# A helical minibinder against a pentatricopeptide repeat protein

The target was a pentatricopeptide repeat-containing protein from flowering plants (Mesangiospermae), possibly a single domain of it. Its site consisted of helices and a connecting loop, with a nonpolar patch bordered by charged side chains.

Target sequence: MELQGFKPDRVAFIAVLTACRHGGLVREGMELFGQMKKSYGVDPEIDHYHCMVDLLARCGHHKEAEKMIAIMPFPPNALIWRSFLEGCRRHKTTEYQALGLTQLTNN

Starting binder, 94 residues: MSEEDIIEEVRDLIPLFKDLLKNMAKTLPPSNAKAHARAIKEAFKEIFQDILEEVEEEEDEEEAEELKELLFREMKKAERLFEKYEEKFDDEED

In silico complex, binder last:
């Protein structure tokens, strides 16, 4: 019997991390992911790692995303690496557009 | 999206692949690095195929052919990187 009022399970963490991904909330997502095991006794699964990798790569934290794939306790797969690469590609395009420099700096 | 933007996106992925493969060679056991390298290779092939399909939908056939030649040139660079590191990991494993 749970003595605490509410205890998030793995599905609840998927929902929260997905919201962080949609909002670009890197710090909040990293904190929640870190709390899964420490605070709630929920071992992160491949889907949690995937969501974090997508969040980190899209927001320009590609080294943190690479590290997360490297340390996850699951066999590597093309799906998570593709999300990493697509996130890095999308971020670079947005960075160039935000700077407005790609066309103006050709001199 | 312009044609030059498509090529630059593929070209930008090549240095990223090189850095990933190099870092894994330094930091992971060879069997783990090899498994990651295979997964990255497959992910790149999937991305490349999607880009190639977009180029094949271009209305200007001459421009589409020019883009395809450039894309396959970049793919050959990536394939040489993957082969180099696959051999390295195989040698270190044995």

All structures and binding effects described here were predicted by computation, and none was measured in a laboratory. Each step added mutations to the running best. Target residues are labelled as such, and all others belong to the binder.

## The facing helices around target Trp81 and Leu85

Step 1 changed alanine 39 to methionine and alanine 43 to phenylalanine, both in binder helix 2. Ala39 had rested against target Pro76 and Asn77, and Ala43 against target Ala78, Trp81 and Arg82. This binder was predicted to bind far more loosely. No reliable arrangement of the complex emerged. The larger side chains probably kept the helices apart, though neither could be blamed individually.

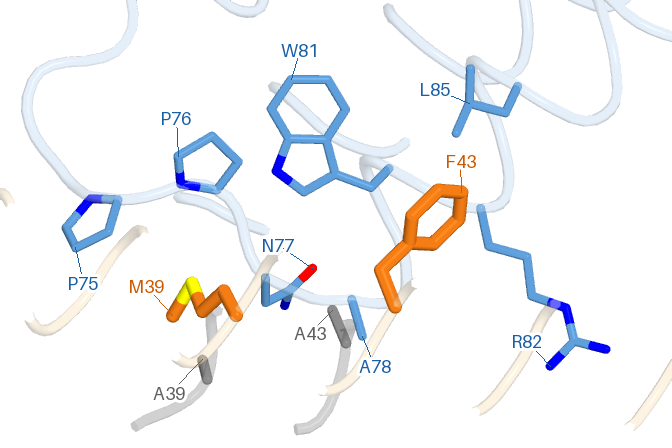
Alanine 39 to methionine and alanine 43 to phenylalanine near target Pro76, Ala78 and Trp81, with old side chains gray, new ones orange and target residues blue. Dashes in these pictures mark polar contacts in a single prediction; a bond that most other predictions lack is treated as absent in the text.

Step 2 changed phenylalanine 17 to histidine in binder helix 1, where Phe17 had made no consistent target contact. With this mutation, the predicted hold was essentially unchanged. His17 touched target Leu85, while Asp50 came near the like-charged target Glu86, so a small gain may have offset a small cost. Phe17 was kept.

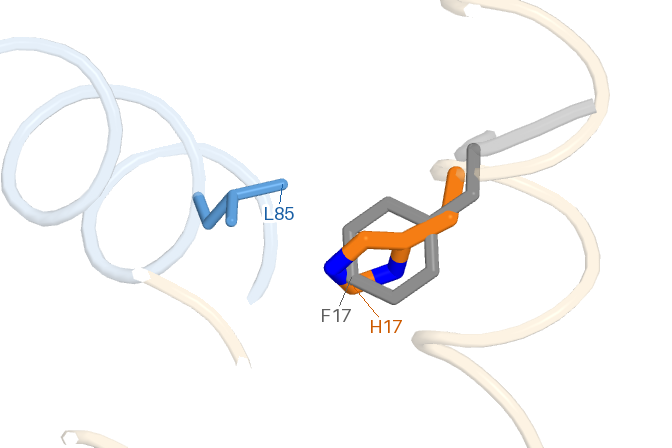
Phenylalanine 17 to histidine beside target Leu85.

Step 3 changed alanine 43 to leucine, enlarging the methyl group that lay against target Ala78, Trp81 and Arg82. Judged against the running best, the modelled hold was far looser. The binder could not be placed reliably, suggesting that this position had little spare room.

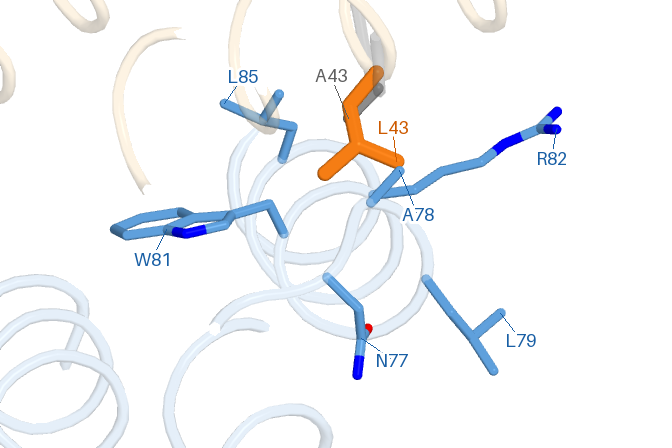
Alanine 43 to leucine, overlaid on the earlier pose, with target Ala78, Trp81 and Arg82.

## Position 36 and the surface near target Pro76

Step 4 changed histidine 36 to leucine in helix 2. His36 had touched target Ile69, Pro76 and Trp81, and had hydrogen-bonded to that tryptophan. The variant was predicted to bind far more loosely and had no dependable pose. A leucine side chain cannot form hydrogen bonds, which may have contributed.

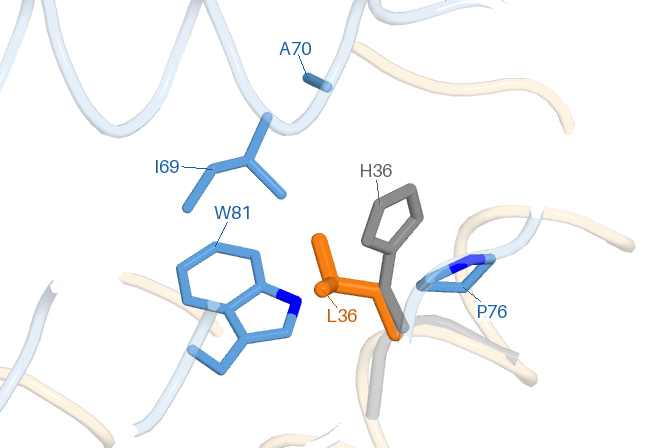
Histidine 36 to leucine, overlaid on the earlier pose, with target Ile69, Pro76 and Trp81.

Step 5 changed aspartate 12 to serine and histidine 36 to tyrosine. Asp12, in helix 1, had formed a salt bridge with target Lys92, and His36 had bonded to target Trp81. With both mutations, the computed hold loosened greatly, and the binder's placement became uncertain. The lost charge, the larger ring or both could have been responsible.

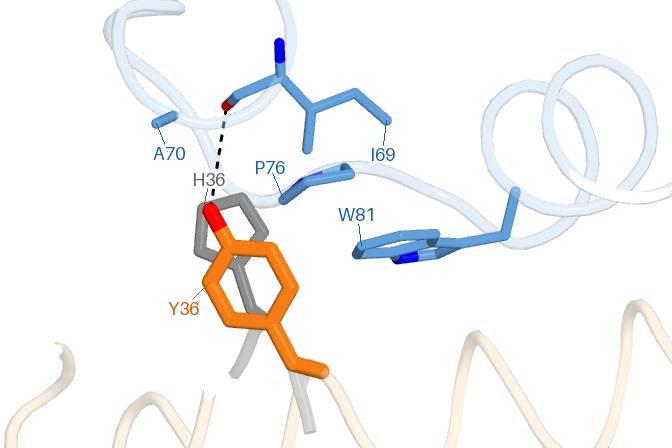
Histidine 36 to tyrosine near target Ile69, Pro76 and Trp81.

Step 6 changed histidine 36 to asparagine, replacing the ring beside target Ile69, Pro76 and Trp81 with an amide. Against the running best, the predicted hold was far looser, with no trustworthy pose. The ability to hydrogen-bond was apparently not sufficient in this sequence.

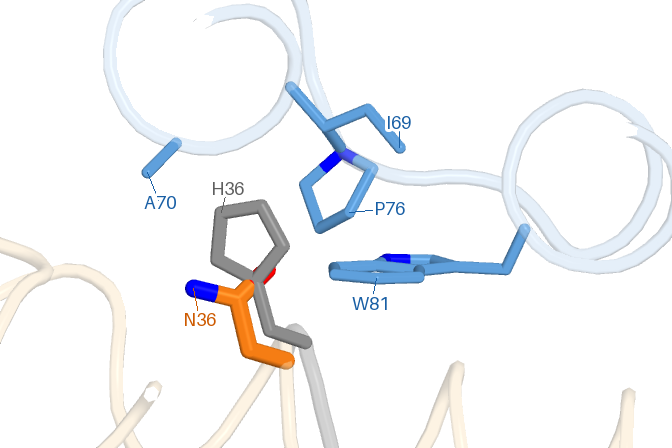
Histidine 36 to asparagine, overlaid on the earlier pose, with target Pro76 and Trp81.

Step 7 changed aspartate 12 to asparagine and histidine 36 to proline, altering the partners of target Lys92 and Trp81. This binder was expected to bind far more loosely, and no clear complex formed. Proline may have distorted helix 2, but its effect could not be separated from the loss of charge at position 12.

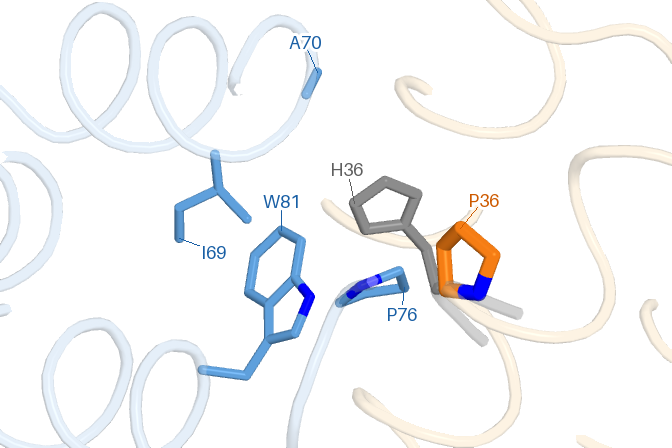
Histidine 36 to proline, overlaid on the earlier pose, with target Pro76 and Trp81.

Step 8 changed histidine 36 to threonine, again at the contact with target Ile69, Pro76 and Trp81. With threonine, the modelled hold loosened sharply, leaving no reliable contacts to inspect. Its short, branched side chain may have been unable to bring a hydroxyl within reach of the tryptophan.

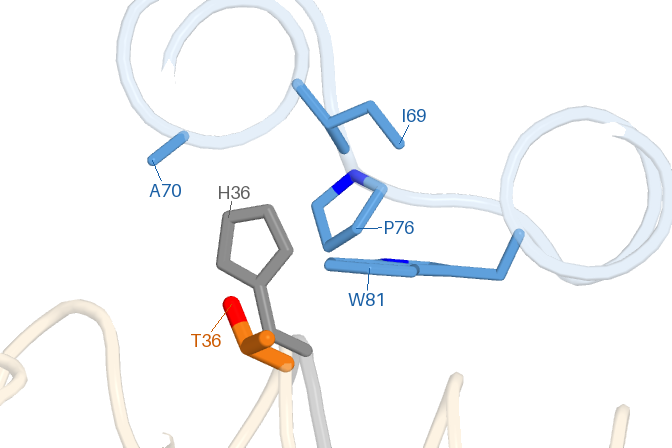
Histidine 36 to threonine, overlaid on the earlier pose, with target Ile69 and Trp81.

## Helix 2 along target Trp81, Arg82 and Leu85

Step 9 changed alanine 43 to phenylalanine and isoleucine 47 to alanine. Ala43 had met target Ala78, Trp81 and Arg82, while Ile47, one turn along, had met target Arg82, Leu85 and Glu86. Compared with the running best, still the starting design, the predicted hold was far looser. No pose was dependable, and trimming position 47 apparently did not compensate for a ring at 43.

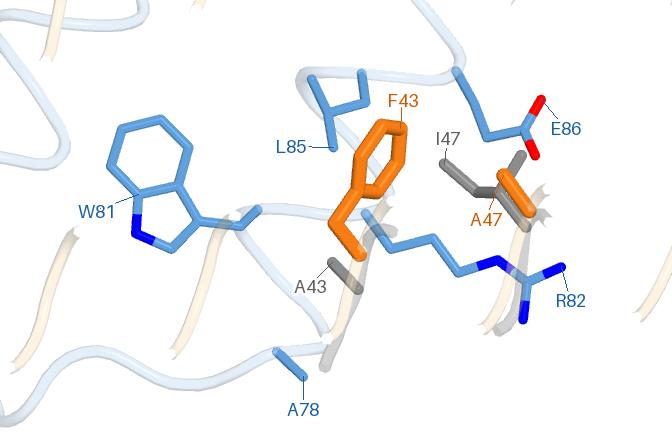
Alanine 43 to phenylalanine and isoleucine 47 to alanine, overlaid on the earlier pose, with target Trp81, Arg82 and Leu85.

Step 10 changed isoleucine 40 to leucine, where Ile40 had leaned on target Trp81. The variant was predicted to bind more tightly and became the running best. Leu40 kept that contact and also reached target Leu85. The two side chains are equal in size, so branching one carbon farther from the backbone probably fitted the nonpolar patch better.

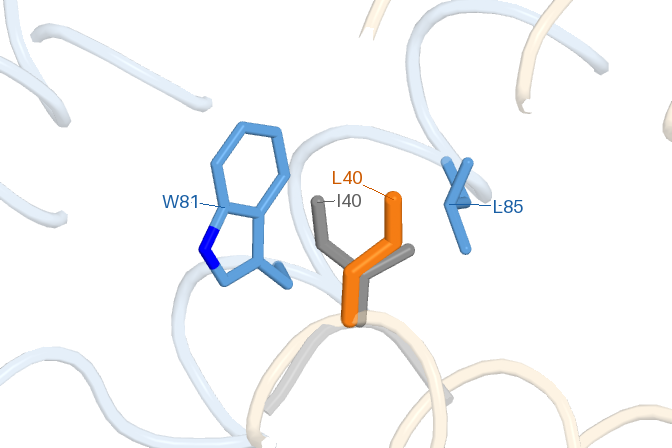
Isoleucine 40 to leucine beside target Trp81 and Leu85.

Step 11 changed alanine 43 to glutamate, opposite target Ala78, Trp81 and Arg82. With glutamate, the computed hold loosened greatly, and the binder had no settled placement. Any attraction to the arginine was probably outweighed by crowding and the cost of burying a charge.

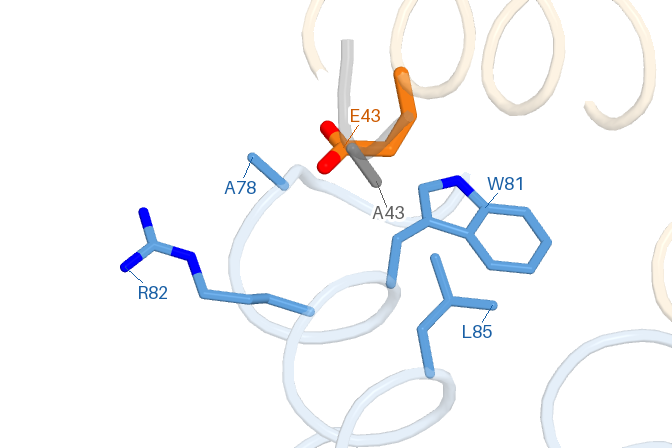
Alanine 43 to glutamate near target Ala78, Trp81 and Arg82.

Step 12 changed glutamate 46 to lysine. Glu46 had lain against target Arg82 and formed a salt bridge with it. Judged against the running best, the predicted hold was far looser, without a reliable pose. Reversing the charge likely turned attraction into repulsion.

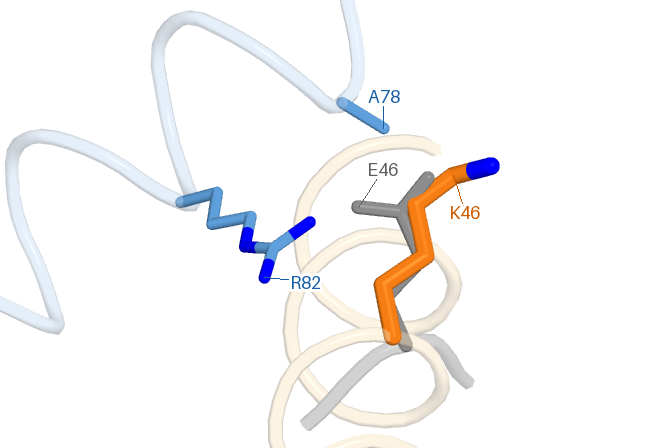
Glutamate 46 to lysine near target Ala78 and Arg82.

Step 13 changed alanine 43 to asparagine and isoleucine 47 to methionine. Ala43 had touched target Ala78, Trp81 and Arg82, and Ile47 target Arg82 and Leu85. This binder was predicted to bind more loosely. Its pose shifted: Asn43 lost target Ala78, and Met47 exchanged target Arg82 for target Glu86 and Arg89. Met24 also left target Trp81, and Asp19 approached the like-charged target Glu66. Together, the mutations seemed to disturb the fit of both helices.

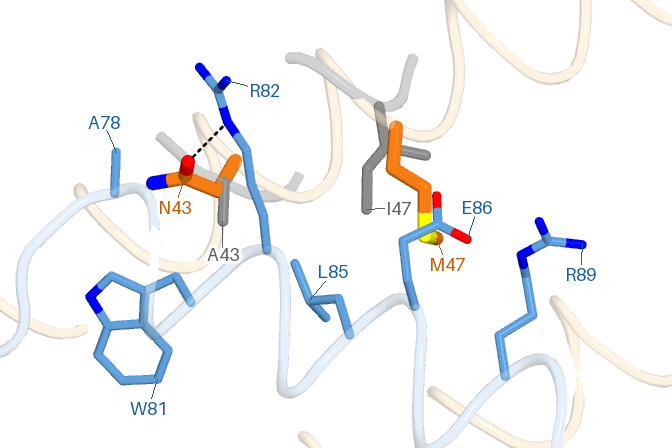
Alanine 43 to asparagine and isoleucine 47 to methionine near target Trp81, Arg82, Leu85 and Arg89.

Step 14 changed asparagine 32 to aspartate and alanine 43 to leucine. Asn32 had no regular target partner, whereas Ala43 sat against target Ala78, Trp81 and Arg82. With this pair, the modelled hold loosened greatly, and no convincing complex emerged. Crowding by Leu43 would have been explanation enough, given step 3, although Asp32 was never tested alone.

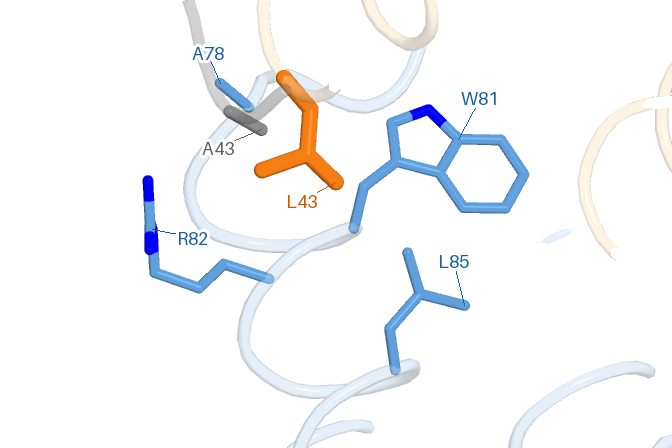
Alanine 43 to leucine near target Ala78, Trp81 and Arg82.

## The flank near target Glu66, Ile69 and Phe84

Step 15 changed methionine 1 to serine and histidine 36 to asparagine. Met1, at the chain's tip, had no lasting target contact. His36 had touched target Ile69 and Pro76 and hydrogen-bonded to target Trp81. Against the running best, the predicted hold was firmer, and both mutations were carried forward with Leu40.

Ser1 made no stable contact. Asn36 lost target Ile69 but kept target Pro76 and the hydrogen bond, and also nestled against target Trp81. The contacts did not explain the contrast with step 6. Leu40, one turn away, may have helped accommodate the amide, but a contribution from Ser1 could not be excluded.

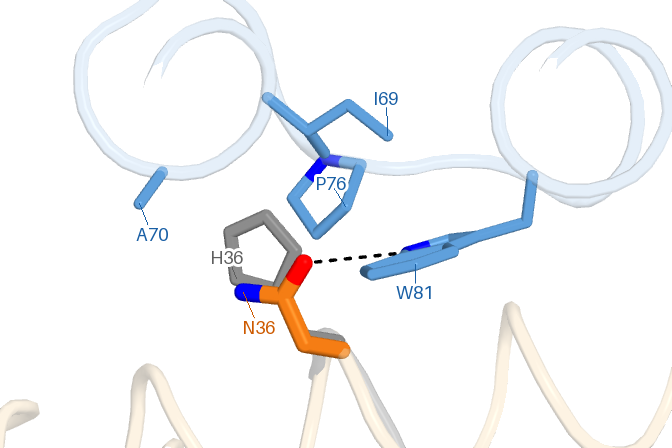
Histidine 36 to asparagine near target Ile69, Pro76 and Trp81.

Step 16 changed asparagine 23 to methionine in helix 1, where Asn23 had touched and hydrogen-bonded to target Glu66. The variant was expected to bind far more loosely and could not be positioned with confidence. The likely reason was that methionine's side chain offered the carboxylate no hydrogen-bond donor.

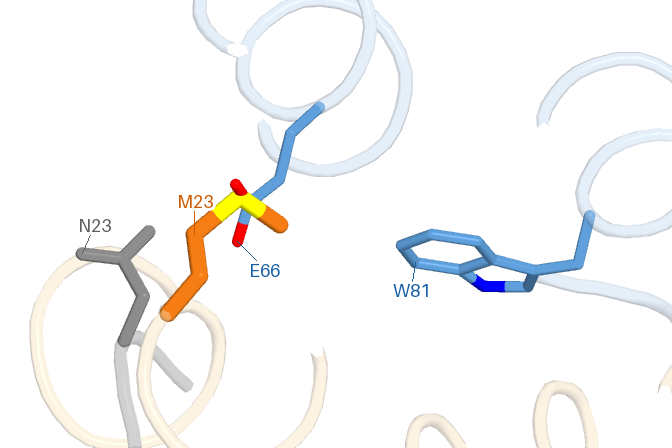
Asparagine 23 to methionine, overlaid on the earlier pose, with target Glu66 and Trp81.

Step 17 changed leucine 28 to phenylalanine in a loop and glutamate 42 to leucine in helix 2. Leu28 had only grazed target Ala70, and Glu42 had rested on target Ala78. With these mutations, the computed hold loosened. Phe28 reached target Ile69, Ala70 and Trp81, and Leu42 stayed on target Ala78, but Asn23 lost its hydrogen bond to target Glu66. That loss may have outweighed the new contacts, though neither mutation was isolated.

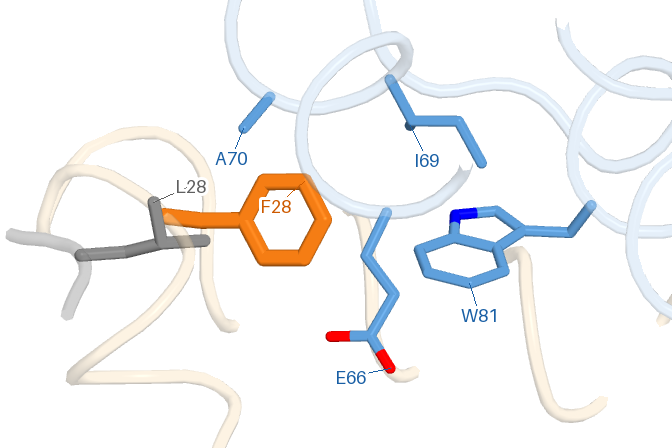
Leucine 28 to phenylalanine near target Glu66, Ile69, Ala70 and Trp81.

Step 18 changed leucine 16 to valine in helix 1, where Leu16 had lain against target Phe84. Judged against the running best, the modelled hold was looser. Val16 met target Tyr96 instead, and both Ala35 and Ala39 lost target Pro76. The shorter side chain may have altered how the whole binder sat.

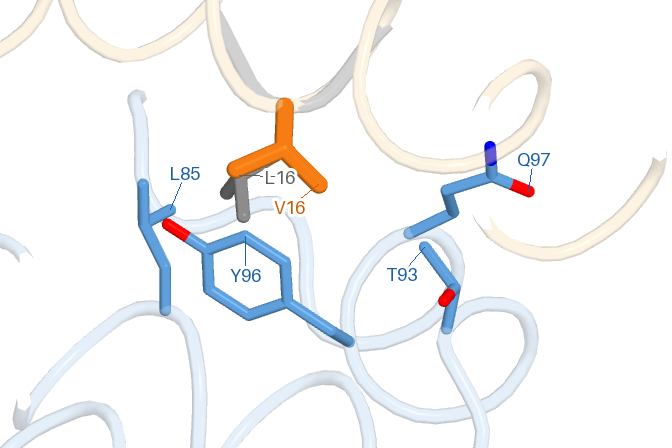
Leucine 16 to valine, with the old binder overlaid on the new pose, near target Leu85 and Tyr96.

Step 19 changed leucine 20 to serine, also in helix 1. Leu20 had contacted target Glu66, Trp81 and Phe84. This binder was predicted to bind more tightly, and the mutation was kept. Ser20 hydrogen-bonded to target Glu66 and still touched target Trp81, while Leu13 gained contacts with target Leu85 and Arg89. A small hydroxyl-bearing side chain probably suited the neighbouring carboxylate better than a hydrocarbon had.

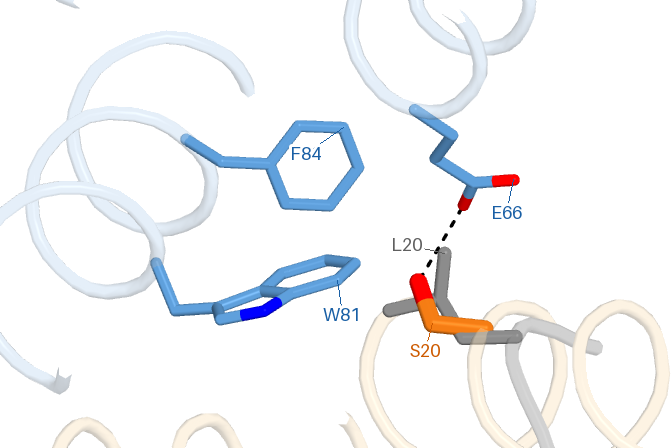
Leucine 20 to serine near target Glu66, Trp81 and Phe84.

## The whole interface

The best design combined methionine 1 to serine, leucine 20 to serine, histidine 36 to asparagine and isoleucine 40 to leucine. Its interface was modelled with confidence, and its predicted binding was far better than the starting design's.

Final binder sequence: SSEEDIIEEVRDLIPLFKDSLKNMAKTLPPSNAKANARALKEAFKEIFQDILEEVEEEEDEEEAEELKELLFREMKKAERLFEKYEEKFDDEED

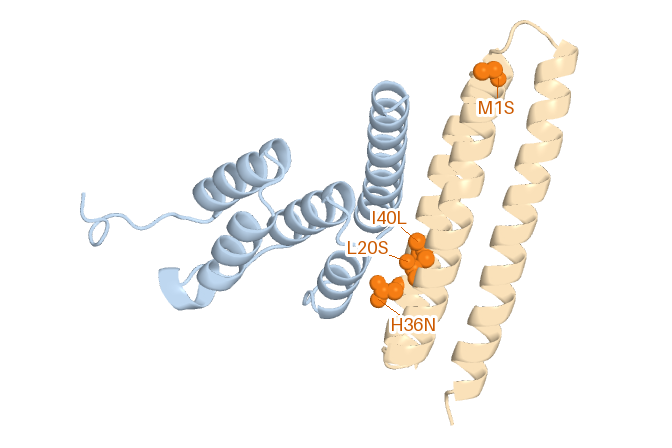
The final complex, with the target pale blue, the binder pale orange and side chains that differ from the start as orange spheres.

The predictions favored a close nonpolar fit over target Trp81 and Leu85, supplied by Leu13, Met24, Leu40 and Ile47, with Leu16 alongside on target Cys88. Alanines at 35, 39 and 43 lay close to the stretch from target Pro76 to Arg82. The case for a small side chain was strongest at 43, where every variant carrying a larger one fared worse.

Around this core, the predictions favored compact polar groups and complementary charges. Ser20 and Asn23 hydrogen-bonded to target Glu66, and Asn36 to target Trp81, although Asn36 was favored only in the company of Leu40 and Ser1. Glu9 paired with target Arg89, Asp12 with target Lys92, and Glu46 and Asp50 with target Arg82. The changes predicted to be worth avoiding were added bulk at 43, a positive charge at 46, shortening Leu16 to valine, and nonpolar replacements for the hydrogen-bonding side chains at 23 and 36.